User: The target is a UPF0033 domain-containing protein from Thermosynechococcus.

Target sequence: METLDLRGTPCPLNFVRTKLRLQQLPPQQPLEVWLDAGEPIEQVPDSLRMAGYEVLRIEPRQDYFALQVQRPA

Starting antibody Fv, numbered sequentially along each chain: VH: QVQLQQPGAELVKPGASVKLSCKASGYTFTGFYMHWVKQRPGRGLEWIGRIWPNTGLIAYNEKFKSKATLQVDKPSSTAYMQLSSLTSEDSAVYYCARLNLSYGFILDYWGQGTTLTVSS VL: QAVVTQESALTTSPGETVTLTCRSSTGPAALGYSMNWVQEKPDHLFTGLIGGASYRLPGVPARFSGSLIGDKAALTITGGQTEDEAIYFCALRYSVARVFGGGTKLTVL

Structure prediction before any mutation:
Amino acid sequence: METLDLRGTPCPLNFVRTKLRLQQLPPQQPLEVWLDAGEPIEQVPDSLRMAGYEVLRIEPRQDYFALQVQRPA
Amino acid sequence: QVQLQQPGAELVKPGASVKLSCKASGYTFTGFYMHWVKQRPGRGLEWIGRIWPNTGLIAYNEKFKSKATLQVDKPSSTAYMQLSSLTSEDSAVYYCARLNLSYGFILDYWGQGTTLTVSS
Amino acid sequence: QAVVTQESALTTSPGETVTLTCRSSTGPAALGYSMNWVQEKPDHLFTGLIGGASYRLPGVPARFSGSLIGDKAALTITGGQTEDEAIYFCALRYSVARVFGGGTKLTVL
Repeated sequence: METLDLRGTPCPLNFVRTKLRLQQLPPQQPLEVWLDAGEPIEQVPDSLRMAGYEVLRIEPRQDYFALQVQRPA
Repeated sequence: QVQLQQPGAELVKPGASVKLSCKASGYTFTGFYMHWVKQRPGRGLEWIGRIWPNTGLIAYNEKFKSKATLQVDKPSSTAYMQLSSLTSEDSAVYYCARLNLSYGFILDYWGQGTTLTVSS
Repeated sequence: QAVVTQESALTTSPGETVTLTCRSSTGPAALGYSMNWVQEKPDHLFTGLIGGASYRLPGVPARFSGSLIGDKAALTITGGQTEDEAIYFCALRYSVARVFGGGTKLTVL
């Protein structure tokens, strides 16, 4: 699974970078994105859903969150 | 078994402060946001704020920003909410509740609430 | 600020299907992750049921389902049971904040 590290990247740049990377992947191929607690994990998943992407899971890590997201079929 | 254990009742005088506790068990305390909710009869539920136990990162409802202070103690897996300058308007049931990000950002487990009575 | 509106009370019978609704003053409940459902039983016993408008939590009976109908979020109990008698709150997530509806008292006779 491809990983995109966006820790330290503020909103909305983290959302934009996620979208750009997803557009380079086939439909239904997951991308794992690393996001900080606070505004990034609380807003980026919603913004992705609004844009039509599929949020598969959110997993807490020690000091960040791992978001799995994909393009729809 | 996820549990959030709160004291059943607190009786305090107007103008005082109180510190309400919420002891978590059955899960990794630092992996979930902890939220606090106020319930008054006929007034429904009001969100007070939330804290990320791992770092202490806090967000408050603006209405409660000068009233409530959220804290955690990681070694004891306990969340705290301090309420200051108490008035009769602060008499309510106060819940802690765990946020589950994996199921649509829902408050999945709740404490049974602490009934706070502010009486002279 | 946003106002979340629910039926104040509904009555059903065991085996019947009942639908509770929830509407936000900020517009349609179109965001699946924005609307959640929780159950309050006596005394002050709260549990989560449905997150993201339709995602049933593990351990929640399959008779509970969530959906979006027009400009409302809906909680449907298919084949309701006497233990389903409770108060049901919907919660709109707005940024990091929660705005709760007034709750629907469901009576099962």

All structures and binding effects here are computed, not measured.

What does L:Y33H do in the light chain?

Model: L:Y33, in CDR-L1, rests against R49 on a target helix. With histidine there, predicted affinity decreases. The variant has no reliable pose, so the cause is unclear, and the starting design remains the best design so far.

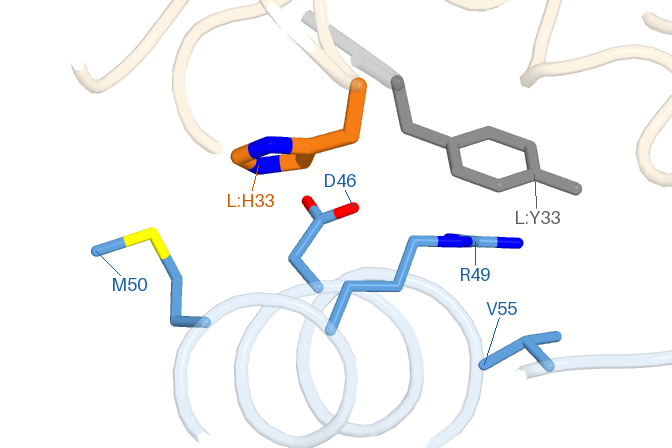
L:Y33H is laid onto the earlier pose near target D46, R49 and M50, with the old side chain gray, the new one orange and target residues blue. The close-ups each come from a single predicted structure, whose polar contacts are dashed; some don't hold up in repeat predictions, and the text doesn't count them.

User: What about H:L101Y in the heavy chain?

Model: H:L101, in CDR-H3, sits against I58 and F65, two hydrophobic strand residues of the target. The substitution is predicted to be severely damaging and is dropped. The model cannot place this variant with confidence, but a rigid ring with a polar tip may fit poorly where leucine nestles.

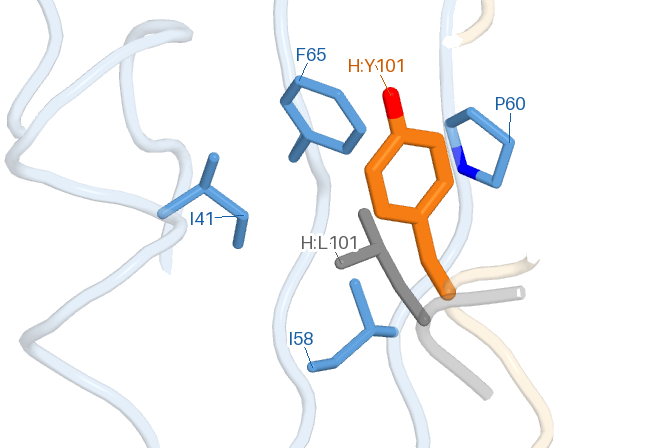
H:L101Y is shown with target I41, I58, P60 and F65.

User: How does H:Y33W fare?

Model: H:Y33, in CDR-H1, hydrogen-bonds to the backbone of target G38 and lies against I41, E42 and F65. This variant scores far below the starting design, and its binding geometry is uncertain. Tryptophan is still aromatic, but it is bulkier and lacks the hydroxyl, so it probably cannot reproduce that combination of fit and hydrogen bonding.

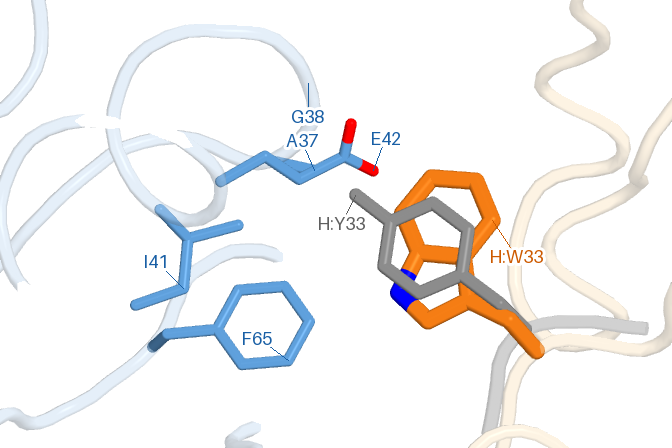
H:Y33W appears beside target G38, I41, E42 and F65.

User: And H:S102K?

Model: H:S102, in CDR-H3, forms a hydrogen bond with the backbone of target I58. The lysine variant is predicted to bind more weakly and is not kept. No dependable pose emerges, though a long, positive side chain may be unwelcome on a strand that also carries target R57.

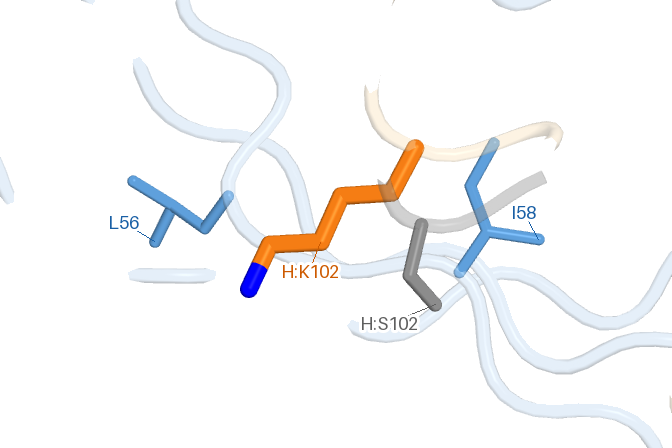
H:S102K is drawn with target L56 and I58.

User: What happens with H:Y33D?

Model: This replaces the tyrosine that bonds to target G38 and touches I41, E42 and F65. Predicted affinity decreases sharply, and the model settles on no clear arrangement. Aspartate removes the ring and would bring negative charge near E42. Together with the tryptophan result, this suggests the site depends on tyrosine's particular shape and chemistry.

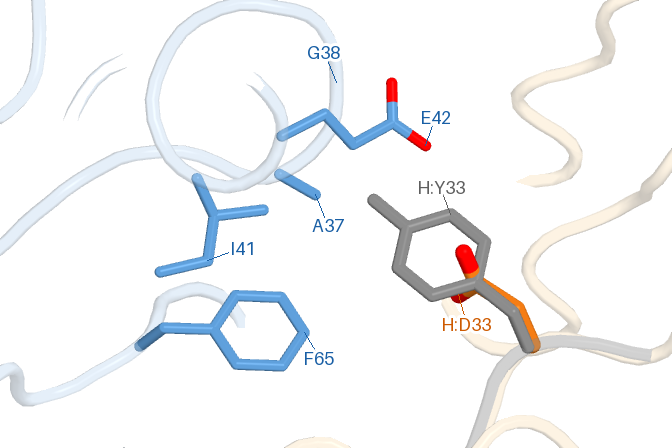
H:Y33D is laid onto the earlier pose among target G38, I41, E42 and F65.

User: What about the same substitution in the light chain, L:Y33D?

Model: Here the tyrosine leans on target R49. Aspartate is predicted to be tolerated, scoring about level with the starting design, which stays in place. L:D33 makes no consistent contact with the target, so there is no sign of a salt bridge to R49, and H:Y33 loses its contact with F65. The light-chain ring appears dispensable, which leaves the histidine result unexplained.

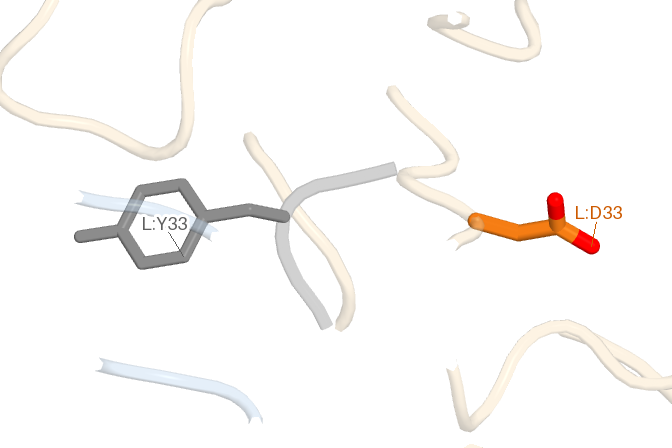
L:Y33D is shown with the old binder laid onto the new pose and no target residue close enough to draw.

User: How about H:G31D?

Model: H:G31, in CDR-H1, only grazes target P60. The variant scores below the starting design and is set aside. Its pose is unresolved, and so faint a contact explains little. Aspartate might crowd the proline or restrict a loop that benefits from glycine's flexibility.

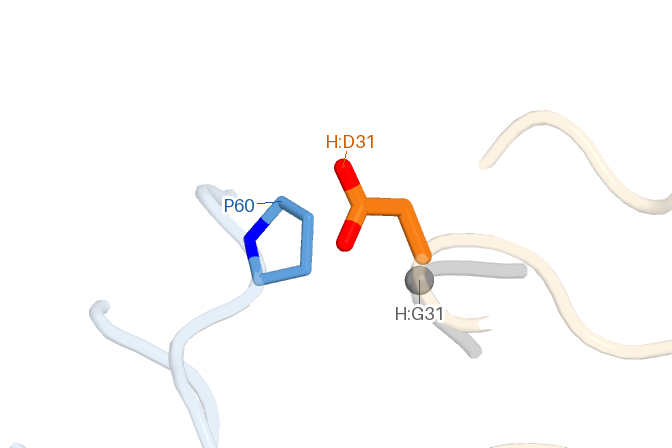
H:G31D is shown next to target P60.

User: What does H:S102D do?

Model: It replaces the serine that bonds to the backbone of target I58. Predicted affinity is essentially unchanged, so serine stays. H:D102 preserves the hydrogen bond, lies against R57 and I58, and forms a salt bridge with R57. The cost of stripping water from the charged groups may cancel what the new contacts offer.

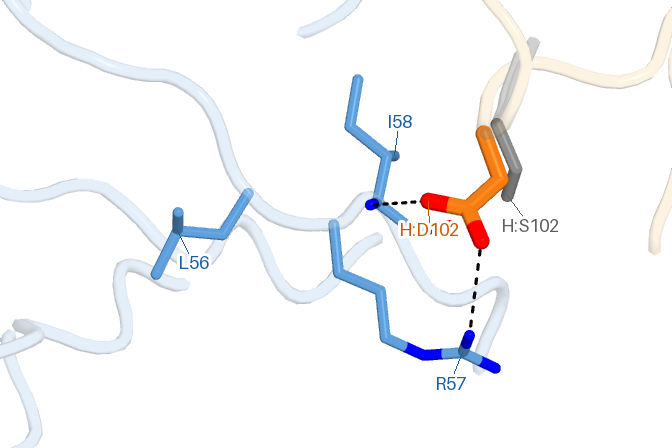
H:S102D appears with target L56, R57 and I58.

User: And L:L31F?

Model: L:L31, in CDR-L1, touches M50 on the target helix. With phenylalanine, the antibody is predicted to bind more weakly, so leucine is retained. The placement of this variant is uncertain. Both side chains are hydrophobic, so the ring's size or shape may be the difficulty.

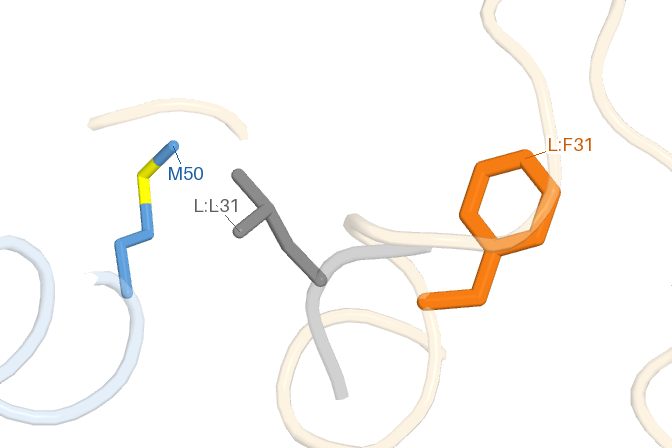
L:L31F is drawn beside target M50.

User: What comes of H:S102N?

Model: The serine's contact is again its hydrogen bond to the target I58 backbone. Asparagine is predicted to be advantageous, and this variant becomes the best design so far. H:N102 keeps the bond and also nestles against I58. A compact, neutral amide plausibly adds contact without lysine's length or the cost of partly burying aspartate's charge.

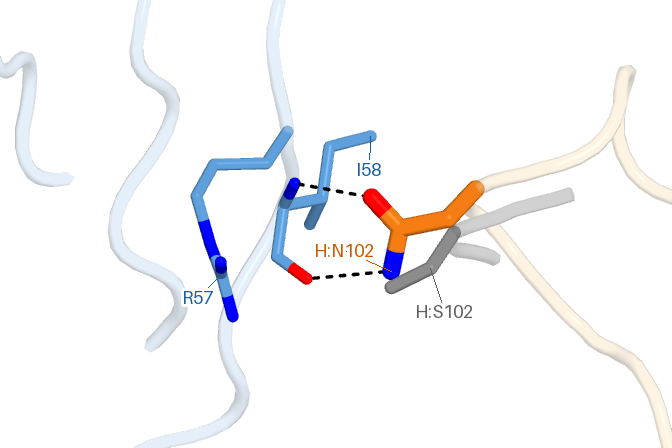
H:S102N is shown with target R57 and I58.

User: With H:S102N in place, what does H:N54H do?

Model: H:N54, in CDR-H2, hydrogen-bonds to the backbone of Q62 in a target loop. Histidine is predicted to be tolerated but brings no clear gain, and it is not carried forward. H:H54 retains the bond and adds contact with Q62 and D63. Either polar side chain seems able to serve this backbone site, and the extra contact appears to count for little.

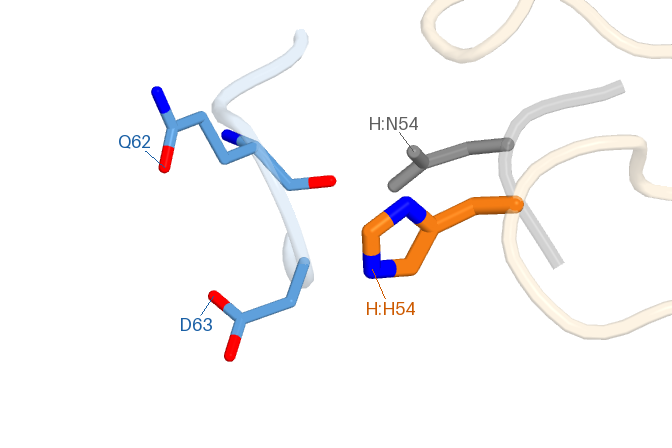
H:N54H appears beside target Q62 and D63.

User: How does L:R93Y compare?

Model: L:R93, in CDR-L3, forms a salt bridge with target D46 while sitting near the similarly charged R49. The variant scores far below the best design so far and has no trustworthy pose. Tyrosine cannot supply the charge pairing with D46, which probably matters much more than any repulsion from R49.

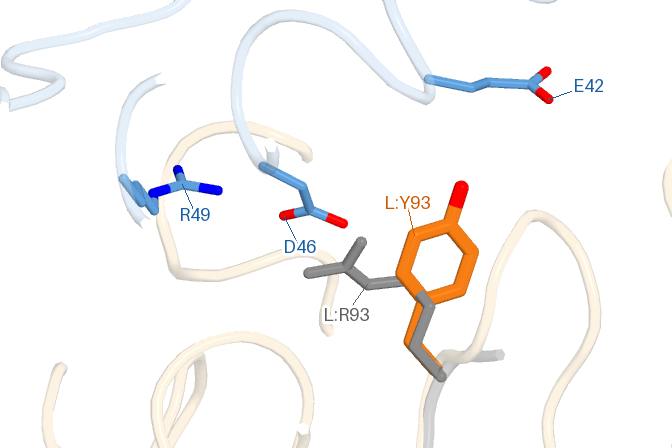
L:R93Y is drawn with target E42, D46 and R49.

User: And H:L101S?

Model: This changes the leucine that covers target I58 and F65. Predicted affinity decreases steeply, so leucine stays. The model gives no firm geometry, but a small polar serine would likely leave that hydrophobic patch poorly covered. With tyrosine also scoring far below leucine, the position seems to need a medium-sized, nonpolar side chain.

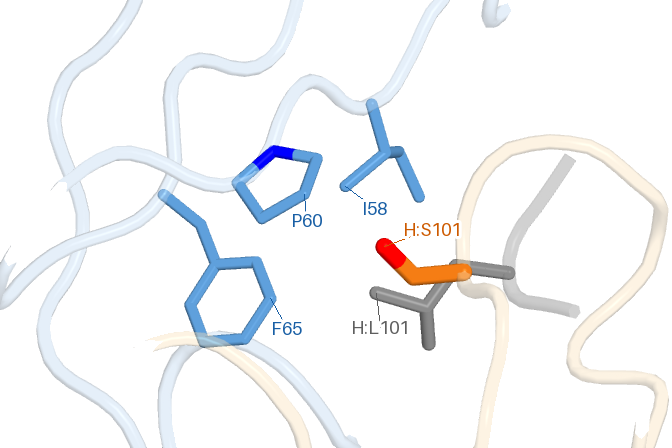
H:L101S is shown with target I58, P60 and F65.

User: What about H:L57F?

Model: H:L57, in CDR-H2, rests on A37 in a target loop. The substitution is predicted to be damaging and is left out. H:F57 has no lasting contact with the target. The stiffer ring may be unable to turn toward the small alanine as leucine does.

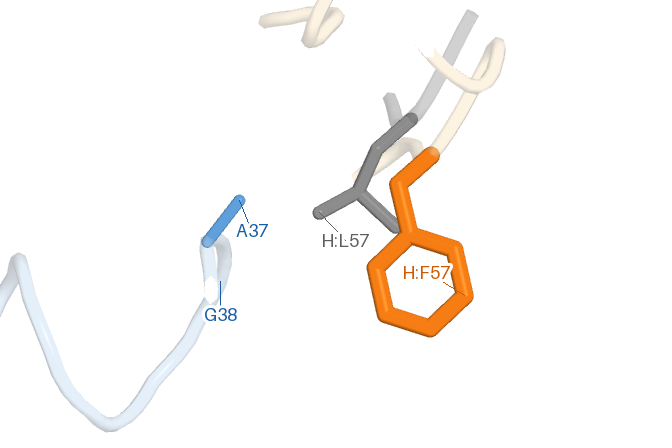
H:L57F appears near target A37 and G38.

User: What happens with H:R50Y?

Model: H:R50, in CDR-H2, makes a salt bridge with E42 on the target helix. The tyrosine variant is predicted to bind much more tightly and becomes the best design so far, carrying both H:S102N and H:R50Y.

H:Y50 hydrogen-bonds to E42 and lies against it. Two further hydrogen bonds appear, one from H:Y33 to E42 and one from L:S95, in CDR-L3, to the E42 backbone. The likely explanation is that tyrosine lets the surrounding loops close around the glutamate, and that several well-placed neutral partners outweigh one salt bridge from a flexible arginine.

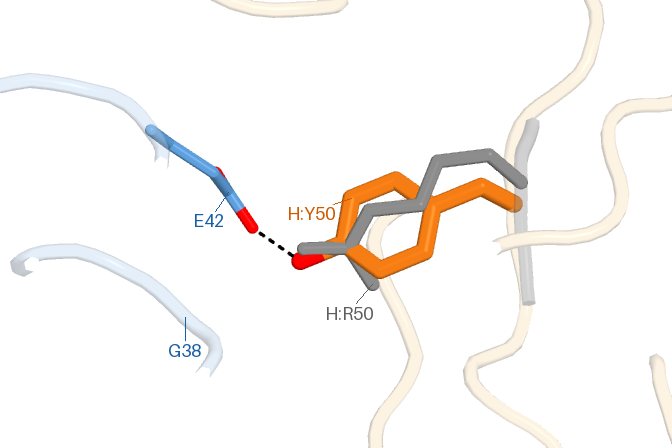
H:R50Y is drawn with target G38 and E42.

User: On that background, what does H:W52F do?

Model: H:W52, in CDR-H2, contacts target A37, D63 and F65. With phenylalanine, predicted affinity increases, and the substitution joins the best design so far. H:F52 still rests on A37 and F65 but no longer touches D63, and H:L57 loses its contact with A37. Lost contacts do not readily explain a gain, though the smaller ring may fit the nonpolar surface more comfortably while staying clear of the charged D63.

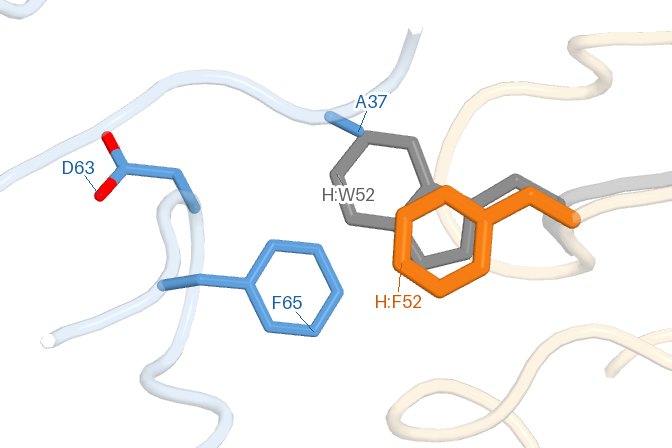
H:W52F is shown with target A37, D63 and F65.

User: Which design is best overall, and what does this target want from a binder?

Model: The best design combines H:S102N, H:R50Y and H:W52F. It scores far above the starting design, and its interface is predicted with confidence.

Final sequence: VH: QVQLQQPGAELVKPGASVKLSCKASGYTFTGFYMHWVKQRPGRGLEWIGYIFPNTGLIAYNEKFKSKATLQVDKPSSTAYMQLSSLTSEDSAVYYCARLNLNYGFILDYWGQGTTLTVSS VL: QAVVTQESALTTSPGETVTLTCRSSTGPAALGYSMNWVQEKPDHLFTGLIGGASYRLPGVPARFSGSLIGDKAALTITGGQTEDEAIYFCALRYSVARVFGGGTKLTVL

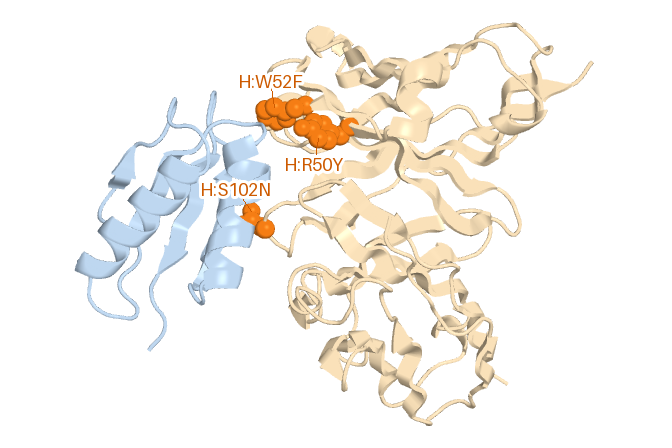
The whole final complex is shown with the target pale blue, the binder pale orange and the side chains that differ from the start as orange spheres.

The predictions favor surrounding target E42 with neutral hydrogen-bond partners and close packing. H:Y33 and H:Y50 bond to it, L:S95 bonds to its backbone, and H:F105 and L:V96 rest against it, although those last three are untested by substitution. H:Y33 also ties down the G38 backbone. At target D46, the preferred partner is the positive L:R93.

The hydrophobic surface of target I58, F65 and A37 is best served by moderately sized nonpolar side chains, namely leucine at H:101 and phenylalanine at H:52. The exposed backbone at I58 and Q62 suits compact polar ones, with asparagine preferred at H:102 and either asparagine or histidine at H:54. L:Y33 lies along target D46, R49 and M50 in the final model, but seems less essential, since aspartate is tolerated in the starting design even though histidine is not.

The predictions argue against replacing H:Y33 or L:R93, making H:L101 aromatic or small and polar, swapping H:L57 or L:L31 for phenylalanine, and placing lysine at H:102 or aspartate at H:31. They also discourage adding salt bridges for their own sake: one to target R57 brings no predicted gain, and target E42 does better with tyrosine than with arginine.